# Nanobody recognition of a helix and two loops in a YdhG-like protein

A surface that mixes charged and nonpolar groups poses a chemical problem: a binder must cover the hydrocarbon without stranding the polar atoms it takes out of water. The site studied here, on a YdhG-like domain-containing protein from Betaproteobacteria, set an aspartate among aliphatic residues on a helix, beside two tyrosine-bearing loops. All structures and binding effects described here were predicted, not measured.

Target sequence: MQDERIAALLQDISLSSDRLYAIVHAVRRMVLATGDDVTEQVKYGGILFGAPQPFCGVFAYASHVSIEFSHGASLPDEFGLLEGKGKLRRHLKLHGVDDIGTRQLGHYVSLAYASAKP

Starting nanobody: QVQLVESGGGSVQAGGSLRLSCVASGDTLWIYAMGWFRQAPGKEREGVAALIVRLGRTYYADSVKGRFTVSLDNAKNTVYLQMNSLKPEDTALYYCAAKLRVGRGLLKPKQYDYWGQGTQVTVSA

Predicted starting complex, target first:
């Protein structure tokens, strides 16, 4: 079940770092709150969010949390904060919960969610 | 597909040290965890040590805690097992393995998807 896989992933993150867990938890709540139709699944060692097409994902590393936007290259980048050299993907790195606000995560998540709608 | 190649096995006397290496190639981006396993003659394969790649969290069997250390060099796609204070009961064929799926059982062989061919470690009294 995806719920069991999400729980296992979150436990691994929590056992590694309270800080990483706090970031992932806050990001997950924000993305799920973006729309009633947002789905989630564990894939590639992180959580992918869709509506129903994947539009972003959250991935914990040893020192930071990365938010990956599947089609980030096509998003308006008003603040110039998106990183990445790929054809389609862009990301934001978060080192603490405060970075959610200071790096404008809500802005980019809203744009990615809107672009995933039919 | 993931390919794993172990090296560094050999013969040592009790109290000695060895360092095993496992080079991963292929679709390594998707590896969730790397593990070291061993199998002595007539025994079942057992977990020795494991590491969650992105998080760096390590796990050890009780029988090797404090003596063995697992580590990762991301630049070389290589996982290591440093084995110190070796005992005759550490004698076994040692395997490197890769786990693609998130889940429990970091030291359980059946949770791993890809395996190396093994490298022999022999510890004489």

Residues were numbered sequentially along each chain, without an antibody numbering scheme. Each mutant was made from the best design so far, called the baseline, and compared with it.

## CDR1 and CDR2 at the helix and loops

The first mutation was Y to I at position 32 in CDR1, where the tyrosine hydrogen-bonded to target D12 and packed on G45. The computed outcome was strongly negative for binding, and no reliable pose emerged. Isoleucine has neither the ring nor the hydroxyl, so it probably could not span the two contacts.

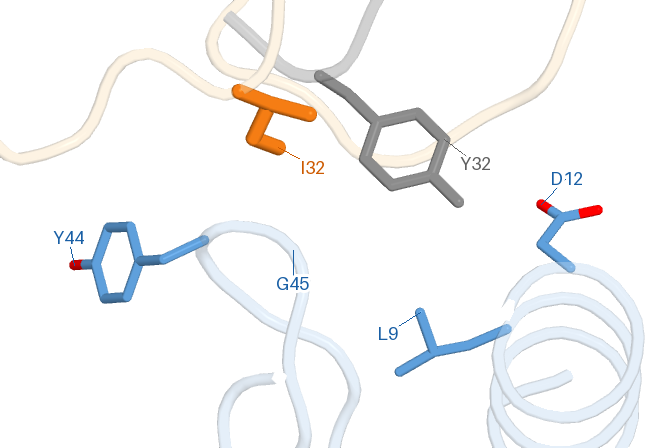
Y to I at position 32 near target L9, D12, Y44 and G45, with the old side chain gray, the new one orange and target residues blue. These views use one predicted model apiece and draw its polar contacts as dashes; the text follows the consensus of the predictions, so the two can differ.

In CDR2, R to F at position 54 replaced an arginine that hydrogen-bonded to the backbone of target Y44, packed on Y61 and paired main chains with A62. Against the baseline, this mutant likely lost by a wide margin. Its placement was uncertain, but a phenyl ring has no donor to offer the Y44 backbone.

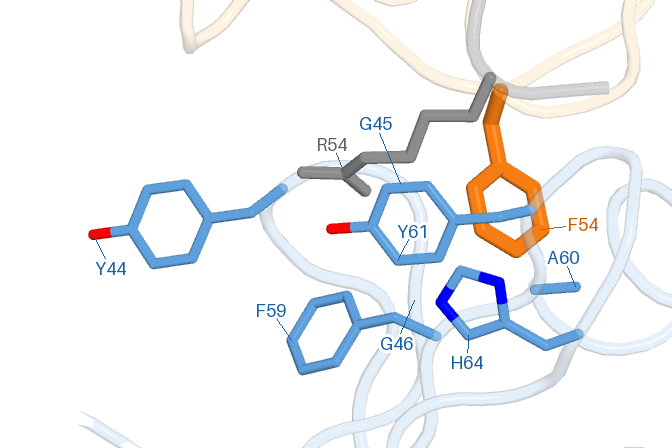
R to F at position 54, overlaid on the baseline pose, near target Y44, G45 and Y61.

L to I at position 55 altered a leucine packed against target D12, I13 and A60. The predicted effect on binding was severely negative, with no dependable model of the complex. Since the two residues are isomers, the position appeared sensitive to shape, including where the side chain branches.

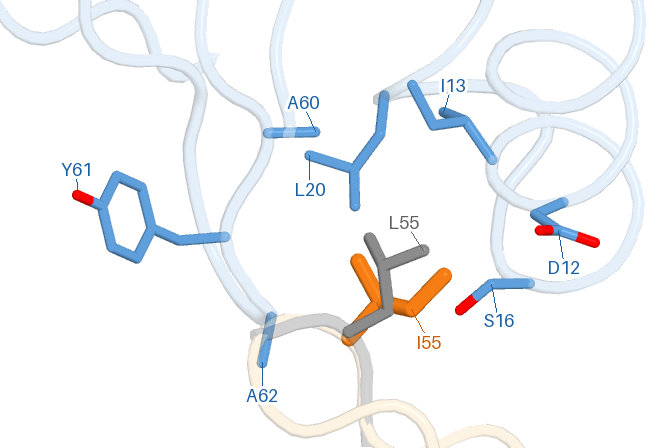
L to I at position 55 near target D12, I13 and A60.

The mutant with L to N at position 55 changed the same leucine and its three contacts. It was modelled as a far weaker binder and could not be placed with confidence. Asparagine roughly keeps leucine's outline, but its amide presumably suited I13 and A60 poorly.

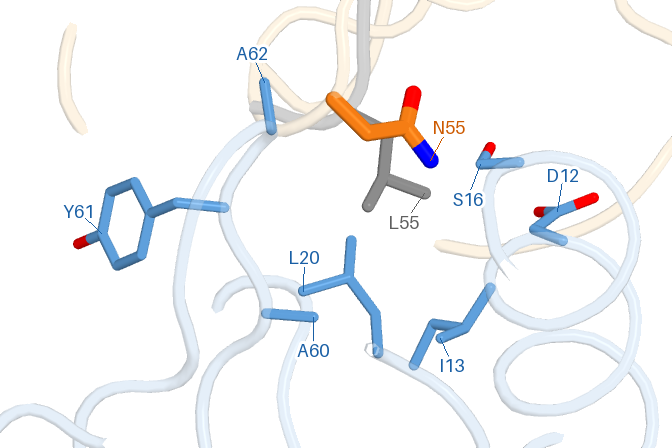
L to N at position 55, overlaid on the baseline pose, near target D12, I13 and A60.

R to H at position 57 replaced an arginine that packed on target L15 and hydrogen-bonded to its backbone. The computed result was positive for binding, and the mutant became the baseline. Histidine packed on both L15 and S16. Elsewhere, binder Y59 gained a hydrogen bond to target D12, while binder R104 lost its salt bridge to that residue. The compact ring may have fitted the helix better, although the rearrangement around D12 could also have contributed.

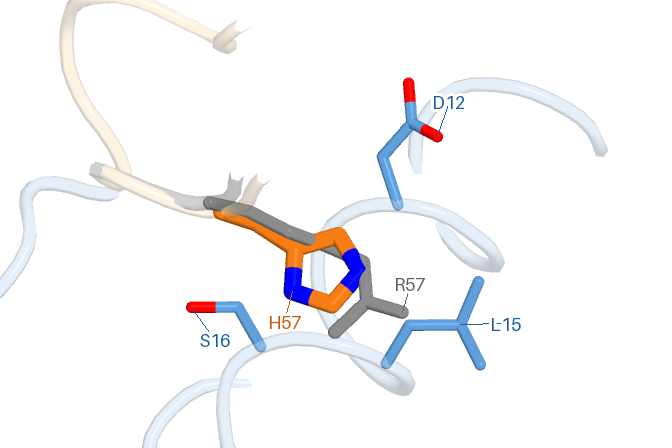
R to H at position 57 near target D12, L15 and S16.

## Contacts to D12 and the loop backbone

With H57 in place, Y to S at position 32 removed a ring that now packed on target L9 as well as G45, while still bonding to D12. This mutant likely lost heavily on binding and yielded no credible pose. Serine retains a hydroxyl, but probably held it too far from the aspartate and left the packing surface bare.

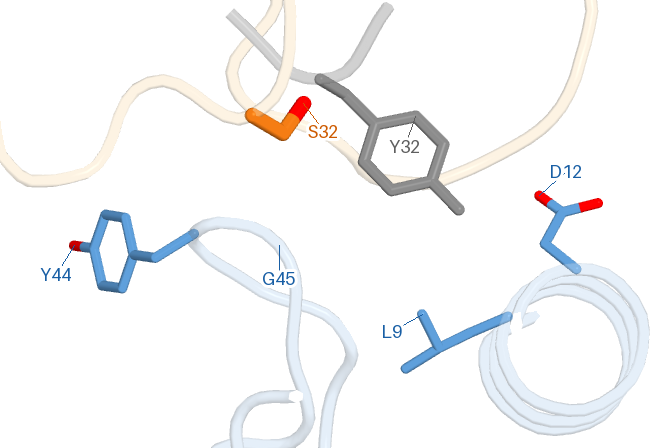
Y to S at position 32 near target L9, D12, Y44 and G45.

I to T at position 52 changed a CDR2 residue that rested against target D12. The effect on predicted binding was strongly negative, and the binding mode was unresolved. That modest contact did not explain so large a loss; the isoleucine may also have supported the shape of CDR2.

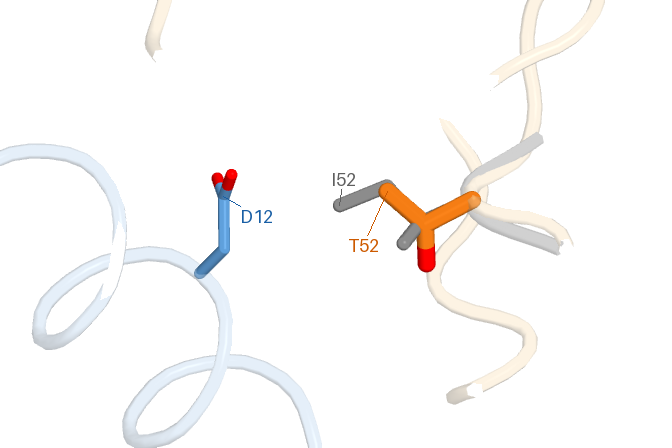
I to T at position 52, overlaid on the baseline pose, beside target D12.

R to T at position 54 shortened the residue that engaged target Y44, Y61 and A62. The mutant was predicted to be much the weaker binder, without a trustworthy pose. Threonine can donate a hydrogen bond, but likely lacked the reach to do so at Y44.

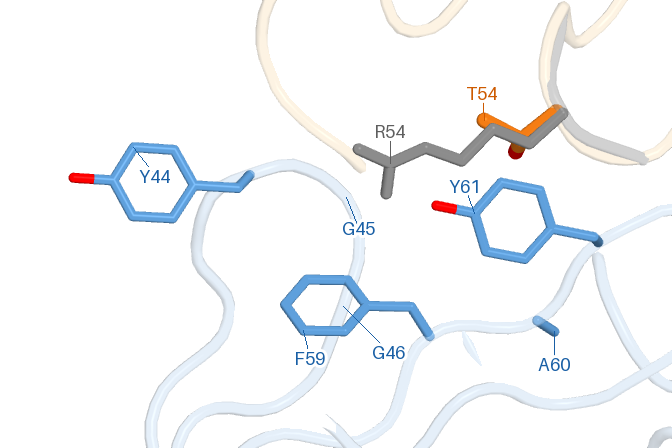
R to T at position 54, overlaid on the baseline pose, near target Y44, G45 and Y61.

R to L at position 54 put an aliphatic group in place of the same loop-bridging arginine. The computed outcome was again sharply negative, and no convincing complex formed. Hydrocarbon alone seemed insufficient where the partner was polar backbone.

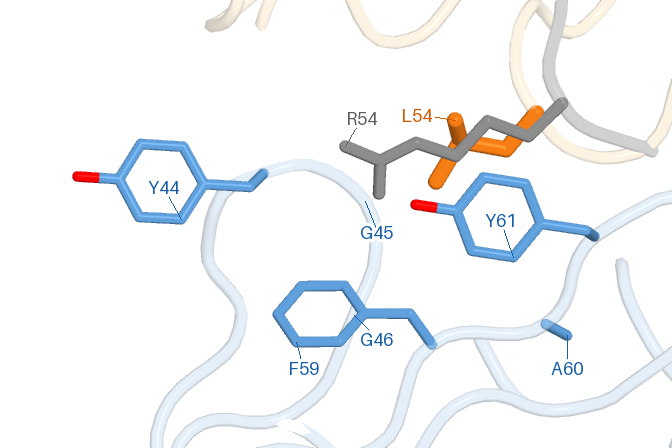
R to L at position 54 near target Y44, G45 and Y61.

## CDR3 and the N-terminal helix

R to H at position 104 changed a CDR3 arginine that by then only grazed target A7 and A8. Against the baseline, it likely lost on binding. Histidine brushed Q11, D12 and L15, and the backbone of binder G103 gained a hydrogen bond to D12. However, binder Y32 lost its packing on L9 and G45, and binder H57 its packing on L15, suggesting that the cost arose from a shift across the interface.

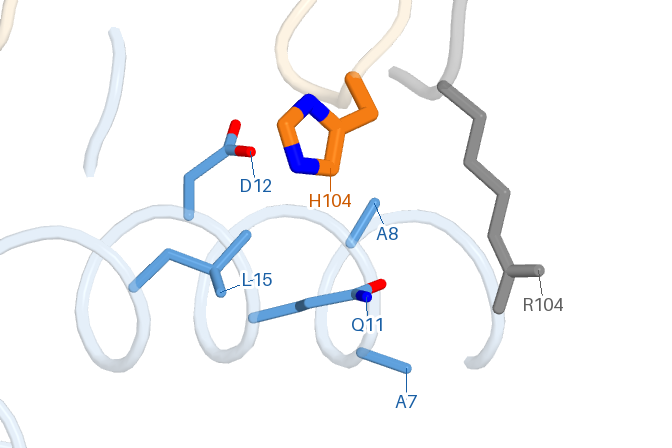
R to H at position 104 near target A7, A8, Q11, D12 and L15.

G to W at position 103 added a large side chain where glycine had scarcely met target A8. The predicted effect on binding was about neutral, and the baseline was kept. Tryptophan packed on M1, E4 and R5, but covering this polar and possibly mobile end of the chain apparently earned little.

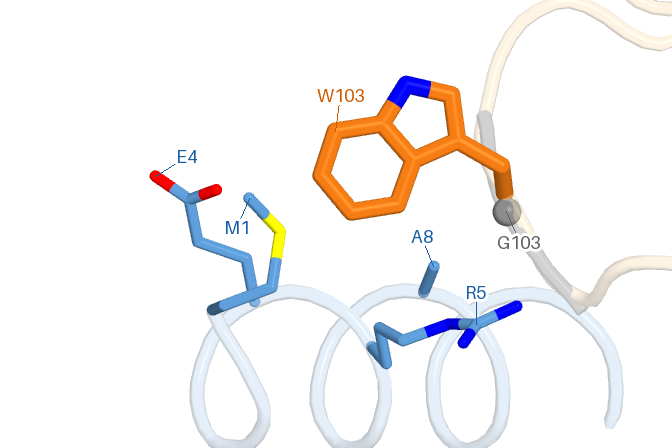
G to W at position 103 near target M1, E4, R5 and A8.

In CDR1, Y to M at position 32 replaced the tyrosine linking target L9, G45 and D12. The mutant was modelled as a far weaker binder and had no well-defined pose. Methionine offers length but no ring or donor; together with isoleucine and serine, it suggested that this position needed bulk and a well-placed hydroxyl at once.

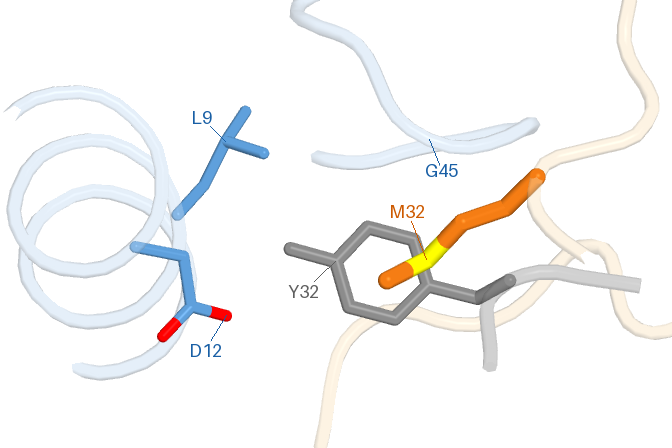
Y to M at position 32 near target L9, D12 and G45.

V to P at position 102 changed a CDR3 valine that packed on target A8, L9 and V42 and hydrogen-bonded through its backbone to R5. The computed outcome was negative for binding. Proline kept the packing but lost the bond, perhaps because it constrained the loop. Binder H57 also lost contact with L15, and binder Y59 its bond to D12. New contacts from binder W30, Y32 and R54 to target K43, D12 and Y61, respectively, apparently did not compensate.

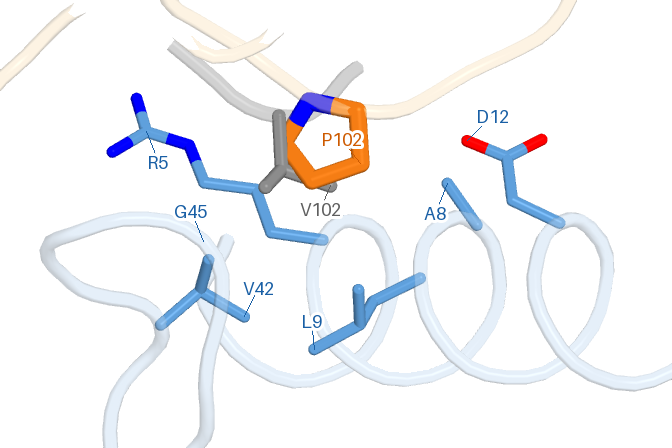
V to P at position 102 near target R5, A8, L9 and V42.

## CDR2 and CDR3 on either side of the helix

G to R at position 56 introduced a side chain at a CDR2 position with no persistent target contact. This mutant likely won on binding and was adopted as the baseline. The arginine packed on target A62, plausibly extending the interface along the loop that binder R54 already held. No salt bridge appeared, so its reach may have mattered more than its charge.

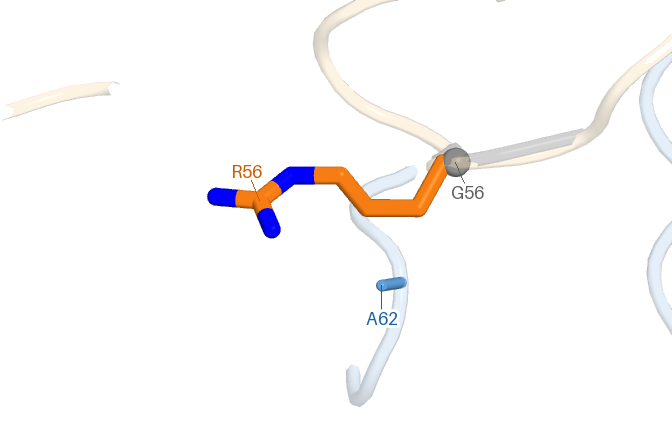
G to R at position 56 beside target A62.

L to N at position 106 replaced a CDR3 leucine that only skimmed target D12. The effect on predicted binding was positive, and the mutation was carried forward with H57 and R56. Asparagine hydrogen-bonded to D12, while binder I52 ceased to pack there. An amide donor was probably a better neighbour than hydrocarbon for a partly enclosed carboxylate.

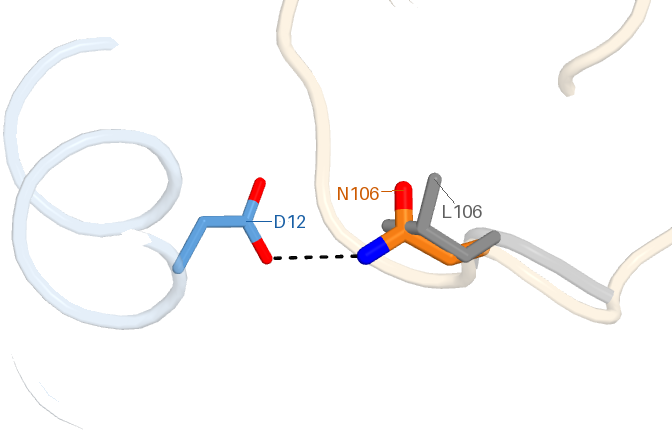
L to N at position 106 beside target D12.

R to K at position 54 exchanged an arginine that now bonded to the backbones of both target Y44 and G45, alongside its Y61 and A62 contacts. The mutant was predicted to bind far more weakly, and its pose could not be established. Lysine preserves the charge, so all four substitutions here pointed to a need for the flat guanidinium group and its multiple donors.

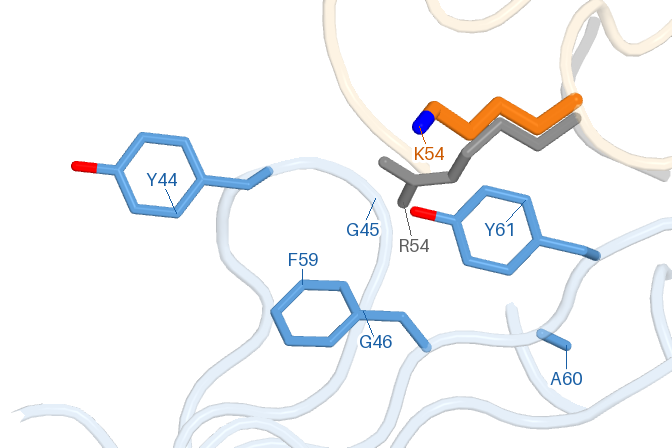
R to K at position 54, overlaid on the baseline pose, near target Y44, G45 and Y61.

H to T at position 57 removed the ring lying on target L15 and S16. The computed result was negative for binding. Threonine packed on L15 and bonded to the D12 backbone, but no longer packed on S16. Binder I52 regained contact with D12, the binder L55 backbone bonded to S16, and binder R104 lost its packing on A8. The ring's coverage of the helix may have been worth more than the added hydrogen bonds.

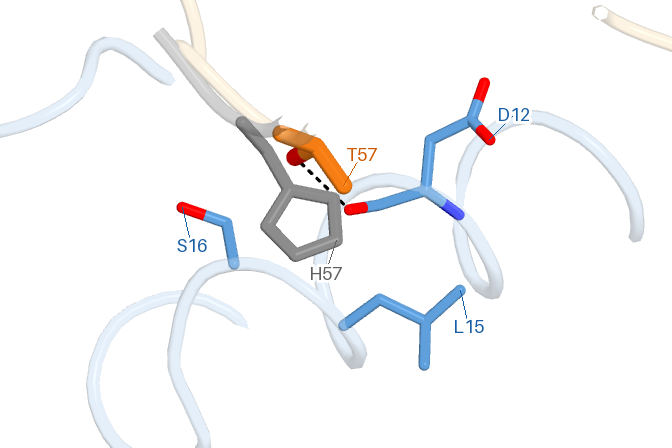
H to T at position 57 near target D12, L15 and S16.

V to Y at position 102 enlarged the residue seated on target A8, L9 and V42 and bonded to R5. Against the baseline, it likely lost by a large margin. Tyrosine packed on V42 and K43 but gave up the helix contacts, while binder R101 and R104 lost their packing on target R5 and A8. The ring was probably too large for valine's niche and displaced CDR3.

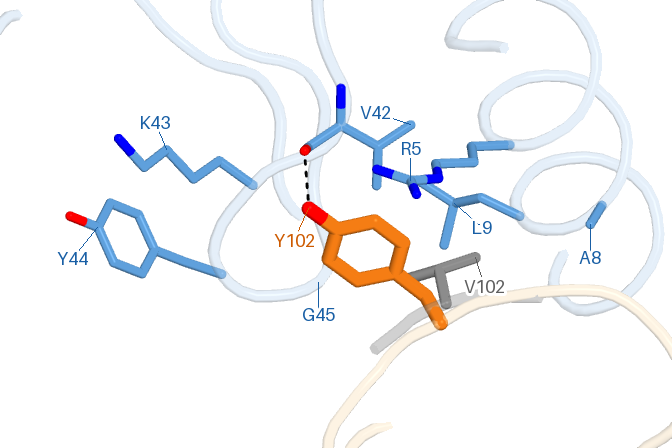
V to Y at position 102 near target R5, A8, L9, V42 and K43.

## What the target asks of a binder

The best design combined R to H at position 57, G to R at position 56 and L to N at position 106. It had a confidently modelled interface and was predicted to bind far better than the starting nanobody.

Final nanobody: QVQLVESGGGSVQAGGSLRLSCVASGDTLWIYAMGWFRQAPGKEREGVAALIVRLRHTYYADSVKGRFTVSLDNAKNTVYLQMNSLKPEDTALYYCAAKLRVGRGNLKPKQYDYWGQGTQVTVSA

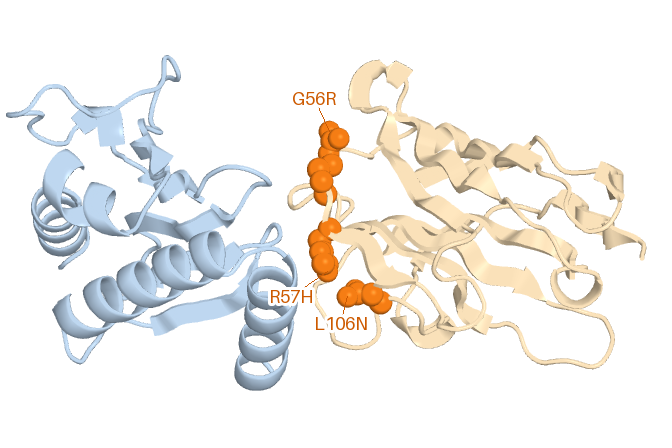
The final complex, with the target pale blue, the binder pale orange and side chains that differ from the start shown as orange spheres.

The predictions favored surrounding target D12 with neutral hydrogen-bond donors, supplied by binder Y32, Y59 and N106, with the Y32 ring also covering L9 and G45. They favored arginine specifically at binder position 54, facing the backbone of target Y44 and G45. Nonpolar contacts called for closely fitted side chains: binder L55 against target I13 and A60, and binder V102 against A8, L9 and V42. Histidine at binder position 57 suited target L15 and S16, and arginine at 56 extended the contact to A62. Binder I52 and R104 were best retained, while W30, packed on target Y44, was never varied.

The models argued against replacing binder Y32, R54 or L55, even with close relatives such as lysine for arginine or isoleucine for leucine. They also disfavored proline or a bulky ring at position 102, and offered no reward for added bulk against the target's N-terminus.